A proline in a cysteine-bearing loop is the landmark of this site on a SWIM zinc finger family protein from Bacillaceae. The binder is a nanobody, numbered sequentially along its chain. All structures here are computer models, and effects on binding are predicted from their interfaces rather than measured.

Target: MRDFSELMIEMEIHVNETIMKRGLTYYRENRIMDADIFPTHVHGIVNGKGDDYDTIVYLDQFENSICTCPFNGYCKHIAALVFYVQDHNEFMVEETNSFPAEIRGFSKDDLVQMIQTLGERNSFIRQAVLDYIRKEKP

Starting nanobody: QVQLQESGGGLVQAGGSLRLSCAASGSVDDIRVNGWYRQAPGKQRELVAVINNQGTFYADSVKGRFTISRDNAKNTVYLQMDSLRPEDTAVYYCNARTNTDSDEPYWGQGTQVTVSS

This is the structural model for those sequences.
């Protein structure tokens, strides 16, 4: 698990307190509709007032974080996604060279349980598995 | 009101380049965020690149190969696409969001990009 204490410090430096409080409210209201956590950044879909926004938080370069909303500066959607990352740091989407070999070492039943557990904890994984099943089954 | 028109799509061989343009008209001074999205057959539309006053973002699948830029004098946003791959084949859409309302973005009609191997 990655330690995100530096990310929180960087957010506190760049995001004013009022926006940070609004971001925490957004997170607590479950407005993070989807999130994909990579080693270097998180790409989230954050539900706004009448539209969803693509929100990107850079984990080691927070100052480069960006959102598709029209707010000038570090918006509440960015702050909301930081709070989400703090609580949901279970996955790196970045692949490993050994991934195919490692998964072949598990039984079918273990792989099914693994997919169910991961899908319950990460909506990106759940949707990706569903999309794959639907696309690959005629 | 903002109207967007994409151009520059077409057929290109893998490894080739294309430059997409997104010309804006209407209330162009209200635009705060420009994005490029793409949609391949049978897939959901995905963000490719975004530009605003703070900077740019690129999806991992295109980073290092694609460049978004904006020419304010021409009210046009570009997507330079280099080292194209067959998996870049999609309809490319530009969009814009304004600061006057928070709600829906303005979309172009799309331009087809086809990358042959």
């Amino acid at each position: 698990m990655r330690d995100f204490s530096e990310l929180m410090i960087e957010m506190e430096i760049h995001v004013n307190e009022t926006i940070m409080k609004r971001g925490l409210t957004y997170y607590r209201e479950n407005r993070i509709m989807d999130a994909d956590i990579f080693p270097t950044h998180v790409h989230g879909i954050v539900n706004g007032k009448g539209d969803d926004y693509d929100t990107i938080v850079y984990l080691d370069q927070f100052e480069n974080s960006i959102c598709t909303c029209p707010f000038n500066g570090y918006c509440k959607h960015i702050a909301a996604l930081v709070f989400y990352v703090q609580d949901h740091n279970e996955f790196m989407v970045e692949e490993t060279n050994s991934f195919p070999a490692e998964i072949r070492g598990f039984s079918k039943d273990d792989l099914v349980q693994m997919i169910q557990t991961l899908g319950e904890r990460n909506s990106f994984i759940r949707q990706a598995v569903l999309d794959y099943i639907r696309k690959e089954k005629p | 009101q903002v109207q967007l028109q994409e151009s520059g799509g077409g057929l290109v061989q893998a490894g080739g380049s294309l430059r997409l343009s997104c010309a804006a008209s209407g209330s162009v001074d209200d635009i705060r965020v420009n994005g490029w999205y793409r949609q391949a057959p049978g897939k959901q539309r995905e963000l490719v690149a975004v530009i605003n006053n703070q900077g740019t973002f690129y999806a991992d699948s295109v980073k290092g190969r694609f460049t978004i830029s904006r020419d304010n004098a021409k009210n046009t946003v570009y997507l330079q696409m280099d080292s194209l791959r067959p998996e870049d084949t999609a309809v490319y859409y530009c969009n814009a969001r304004t600061n006057t309302d928070s709600d829906e973005p303005y979309w172009g009609q799309g331009t087809q990009v086809t990358v042959s191997s």

At the start, binder R32 rests on that proline, target P70. Binder V33, V50 and N52 cover target I66 and T68, while binder F57 lies against target H41, I56 and I66. In CDR3, R97 forms a salt bridge with target D51. Each step modifies the best design so far, called the reference.

Q: What does G55->N/N99->S do?

A: It is predicted to boost binding and becomes the reference. In CDR2, G55 only grazes target I66, whereas N55 hydrogen-bonds to the backbone of target E63, N64 and S65 and packs against N64 and I66. Position 99 in CDR3 skims target P70 either way. The new hydrogen bonds are a plausible cause, though the substitutions are not separated.

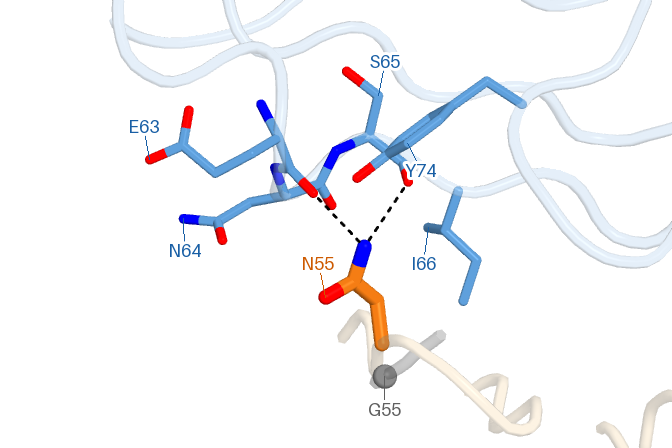
G55->N beside target E63, N64, S65 and I66, with the old residue gray, the new orange and the target blue. Only one of the repeated predictions is pictured each time, with dashes for its possible hydrogen bonds; a bond that most other predictions lack is treated as absent in the text.

Q: How does R32->W/Q54->L fare?

A: This variant is predicted to bind more weakly and is dropped. In CDR1, W32 keeps arginine's contact with target P70 and adds N72. In CDR2, L54 trades glutamine's hydrogen bond to target N72 for packing against G73 and Y74, which may not repay the loss.

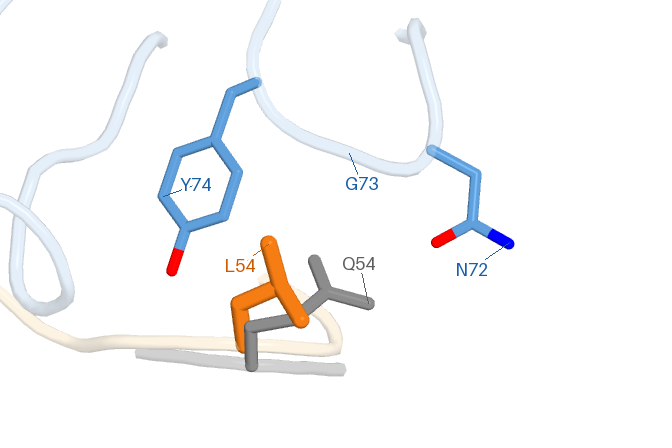
Q54->L with target N72, G73 and Y74.

Q: What about V33->I/N55->G?

A: The pair is predicted to diminish binding greatly, so the reference stays. V33 in CDR1 sits against target T68, but the larger I33 finds no lasting contact. G55 gives up the hydrogen bonds to the target backbone, and the nanobody shifts position.

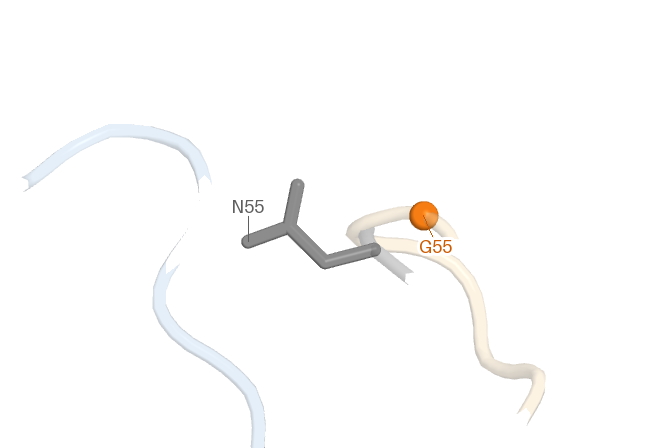
N55->G, with the old binder overlaid on the new pose.

Q: What follows from V33->E/D103->H?

A: The design is predicted to bind far more weakly and is discarded. It cannot be placed reliably, so its contacts are unknown. A charge where V33 meets target T68 could be costly, while D103 in CDR3 only brushes target K49, G50, D51 and Y53 beforehand.

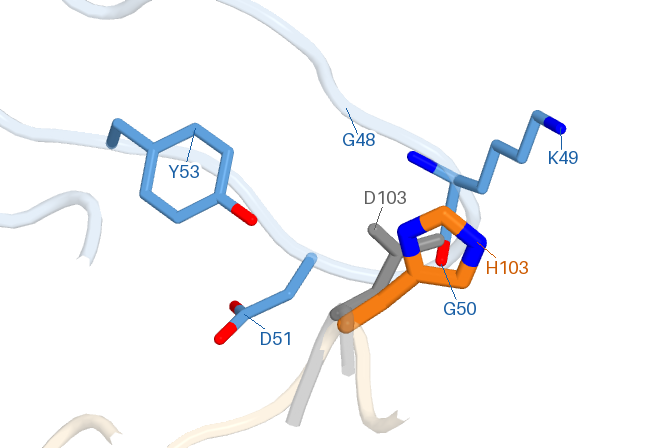
D103->H overlaid on the earlier pose, near target K49, G50, D51 and Y53.

Q: What is the effect of F57->Y/S99->T?

A: Predicted binding is about the same, and the reference stands. In CDR2, Y57 keeps phenylalanine's packing against target I56 but loses H41. Binder T99, like serine, hardly reaches target P70.

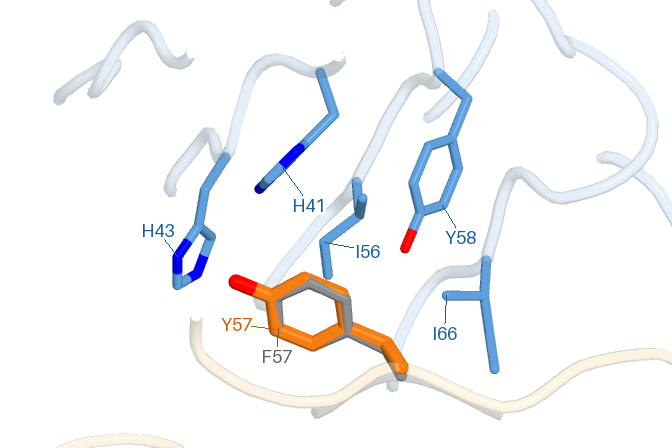
F57->Y among target H41, H43, I56 and I66.

Q: How does N55->D/D103->N compare?

A: It is predicted to bind much more weakly and is set aside. D55 loses the hydrogen bonds to target E63, N64 and S65, perhaps because aspartate, despite its similar shape, cannot donate to backbone carbonyls. Binder Q54 also loses its bond to target N72, while binder position 103 stays peripheral.

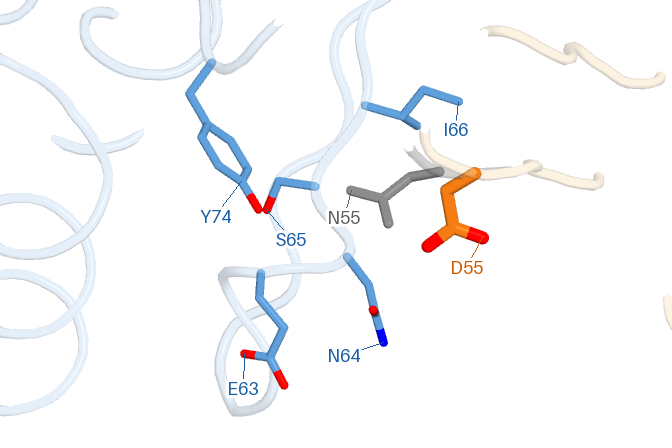
N55->D facing target E63, N64, S65 and I66.

Q: What does R32->Y/S99->N do?

A: This step is predicted to diminish binding sharply and is not kept. Binder position 32 still lies on target P70, and 99 still grazes it. Binder R97 loses its packing against that proline, but the contacts do not clearly explain so large a drop.

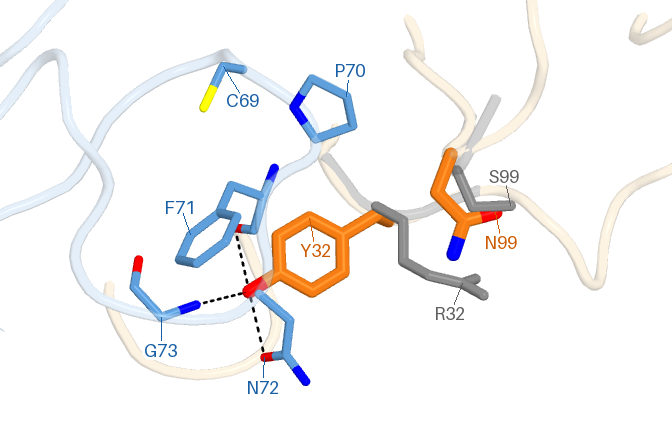
R32->Y/S99->N near target P70, F71 and N72, with the old binder overlaid on the new pose.

Q: And R32->N alone?

A: Little change in binding is predicted, so the reference remains. The shorter N32 preserves packing against target P70 and adds a hydrogen bond to its backbone, without evident net benefit.

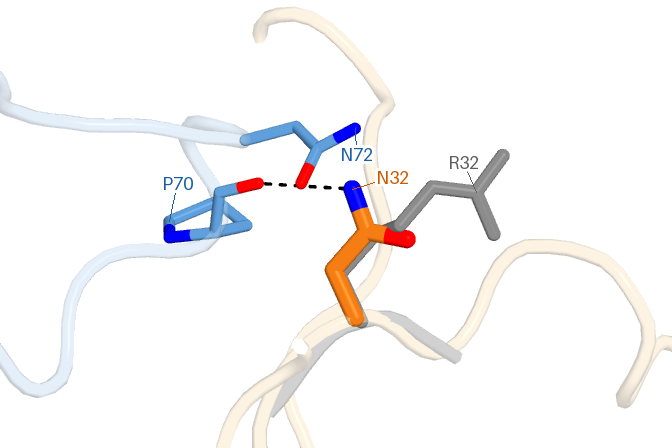
R32->N beside target P70 and N72.

Q: What comes of R32->M/F57->Y?

A: The variant is predicted to bind about as tightly as the reference and is not adopted. M32 retains target P70 and adds N72, while Y57 keeps both target H41 and I56. Tyrosine again seems an acceptable stand-in for phenylalanine.

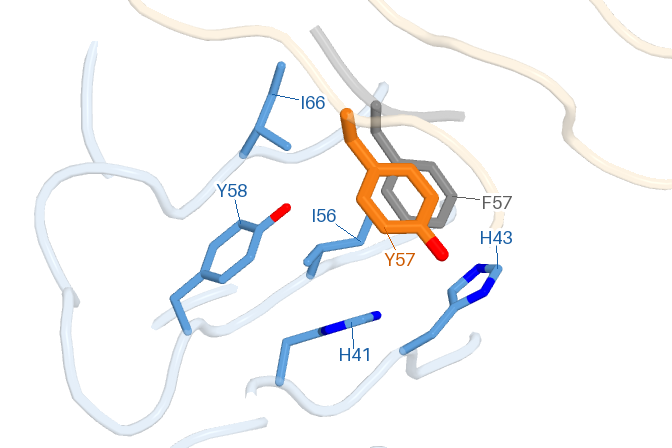
F57->Y with target H41, I56 and I66.

Q: How does Q54->L/F57->N turn out?

A: It is predicted to bind far more weakly and is rejected. No dependable binding geometry emerges. The step removes both the amide bonded to target N72 and the ring covering target H41 and I56. Since Q54->L appears earlier in a milder setback, losing the ring probably contributes.

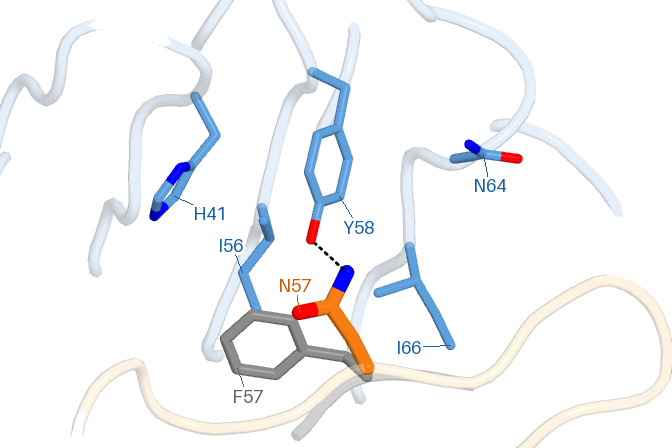
F57->N near target H41, I56 and I66.

Q: What about R32->E/F57->V?

A: These substitutions are predicted to diminish binding severely, and neither is kept. The nanobody's placement is uncertain. Valine may be too small to span target H41 and I56 as F57 does, though an acid beside target P70 could share the blame.

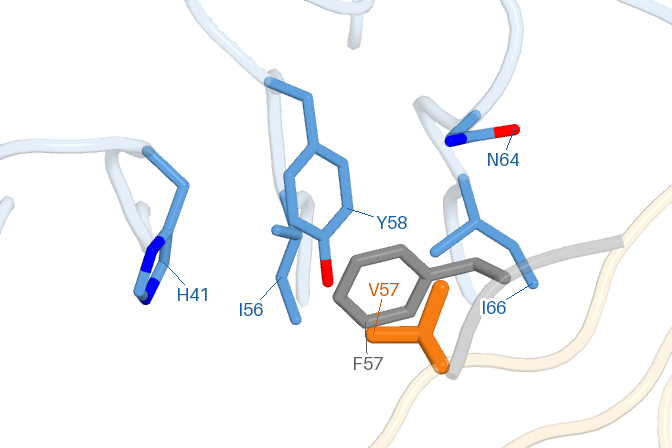
F57->V alongside target H41, I56 and I66.

Q: What happens with N53->R/T98->V?

A: Predicted binding holds roughly level, leaving the reference in place. In CDR2, N53 has no stable partner and R53 merely brushes target N72. In CDR3, position 98 skims target P70 with either side chain.

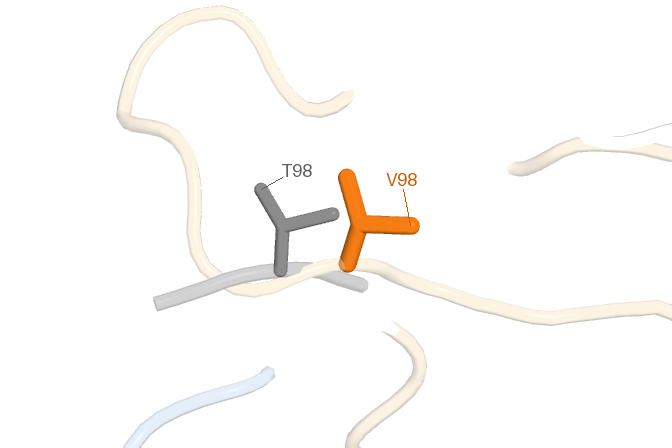
A close view of T98->V.

Q: How does R32->N/P105->G fare?

A: The design is predicted to bind more tightly and becomes the reference. N32 again adds a hydrogen bond to the backbone of target P70. In CDR3, G105 loses proline's faint contact with target D51, and framework L47 gains packing against target T68. Because R32->N alone is neutral, the gain seems to need G105, possibly through a more flexible loop.

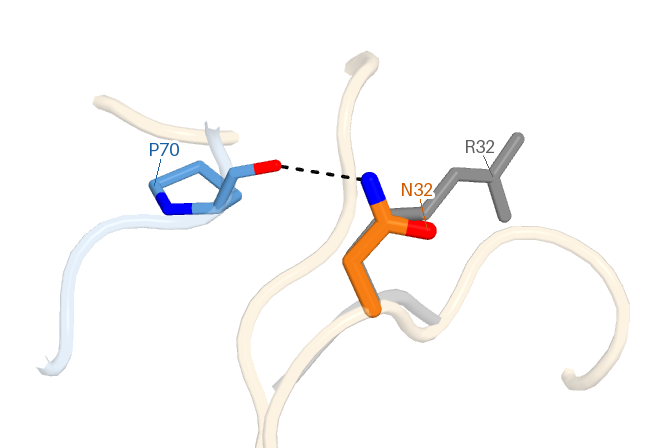
R32->N next to target P70.

Q: What does V50->K/S99->N do?

A: It is predicted to diminish binding greatly and is dropped. The model settles on no reliable arrangement. V50 in CDR2 nestles against target I66 and T68, where a long, charged lysine probably fits poorly. However, S99->N, at the fringe of target P70, also features in an earlier large loss.

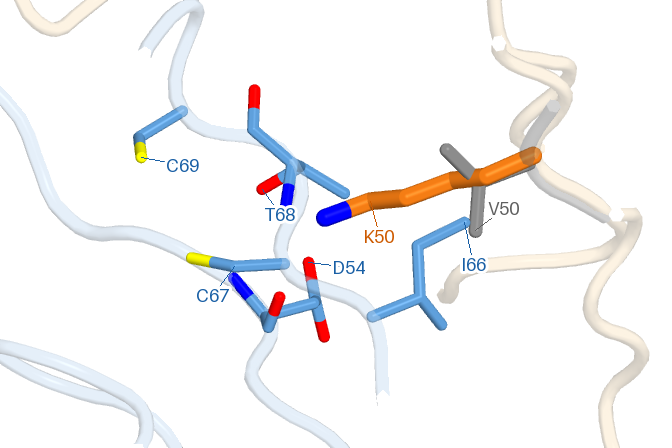
V50->K overlaid on the earlier pose, near target D54, I66 and T68.

Q: What is the effect of N32->D/N55->L?

A: The variant is predicted to bind much more weakly, so the reference stays. D32 still touches target P70, and L55 still packs against target N64 and I66, but both lose their hydrogen bonds to the target backbone. Packing apparently cannot replace the amide donors.

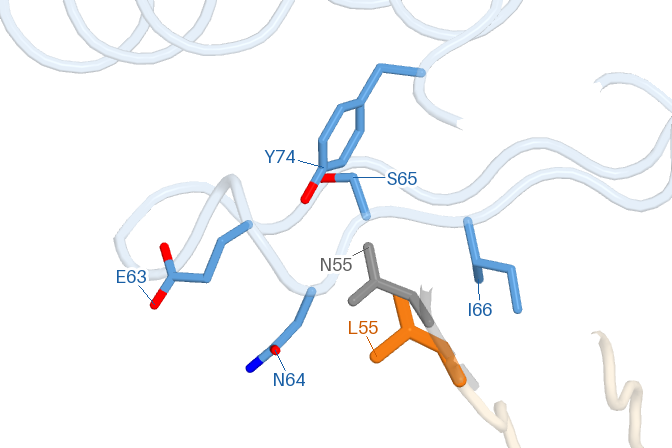
N55->L facing target E63, N64, S65 and I66.

Q: How does D29->S compare?

A: Binding is predicted to be essentially unchanged, and the substitution is not carried forward. Neither side chain at this CDR1 position makes lasting contact with the target.

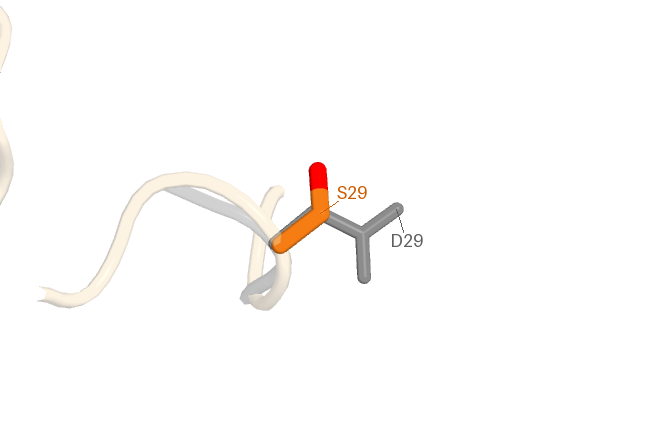
A close view of D29->S.

Q: What about Y58->E?

A: This substitution is predicted to boost binding and joins the reference. Neither residue at this CDR2 position steadily touches the target, so the effect is presumably indirect. Elsewhere, binder Q54 gains a hydrogen bond to the backbone of target G73, and binder D60 gains one to target H41.

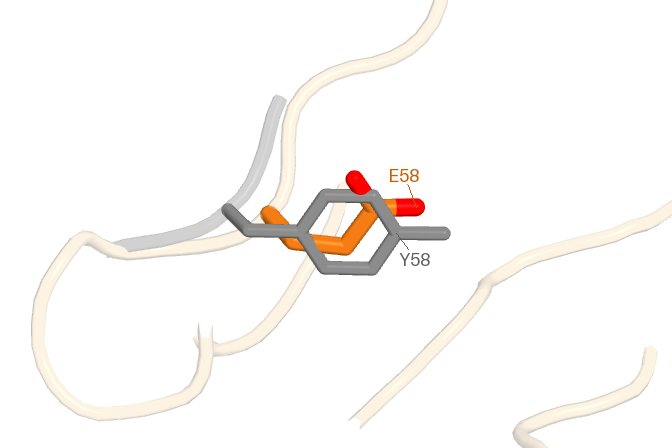
A close view of binder Y58->E.

Q: What follows from N52->W/F57->L?

A: The pair is predicted to diminish binding greatly and is discarded. The complex cannot be modelled with confidence. Tryptophan may crowd target I66, where N52 sits, and leucine lacks the flat ring that F57 lays across target H41, I56 and I66.

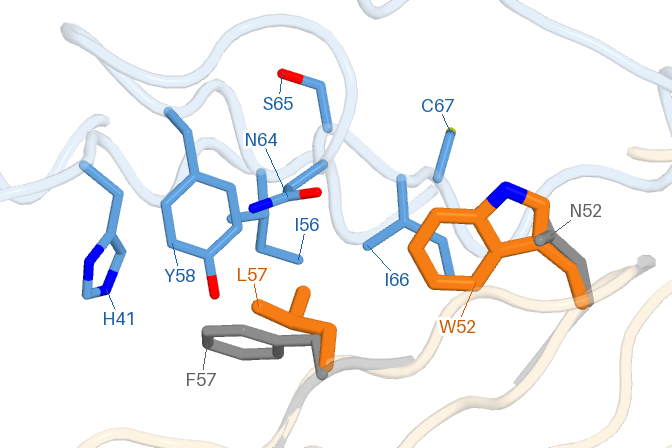
N52->W/F57->L overlaid on the earlier pose, near target H41, I56 and I66.

The best design overall carries R32->N/G55->N/Y58->E/N99->S/P105->G. It is predicted to bind far more tightly than the start, with a confidently modelled interface.

Final nanobody: QVQLQESGGGLVQAGGSLRLSCAASGSVDDINVNGWYRQAPGKQRELVAVINNQNTFEADSVKGRFTISRDNAKNTVYLQMDSLRPEDTAVYYCNARTSTDSDEGYWGQGTQVTVSS

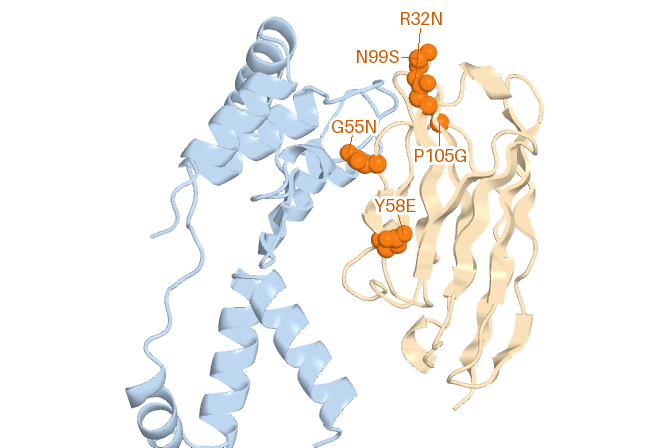
The whole final complex, with the target pale blue, the binder pale orange and the substituted side chains as orange spheres.

The predictions favor a binder that hydrogen-bonds to this target's exposed backbone and packs closely around it. Asparagine suits binder position 55, facing target E63 to S65, and binder Q54 reaches target N72 and G73. An aromatic ring at binder 57 covers target I56, compact V33, V50 and N52 fit over target I66 and T68, and binder R97, never varied, pairs with target D51. Binder position 32 accepts arginine, methionine or asparagine against target P70, with asparagine favored alongside G105. Binder E58 helps without steady contact.

The predictions argue against removing the amide at binder 55 or the ring at 57. They also caution against bulk or charge at 33, 50 and 52, acids or aromatics at 32, leucine at 54 and asparagine at 99, although all these warnings come from paired substitutions.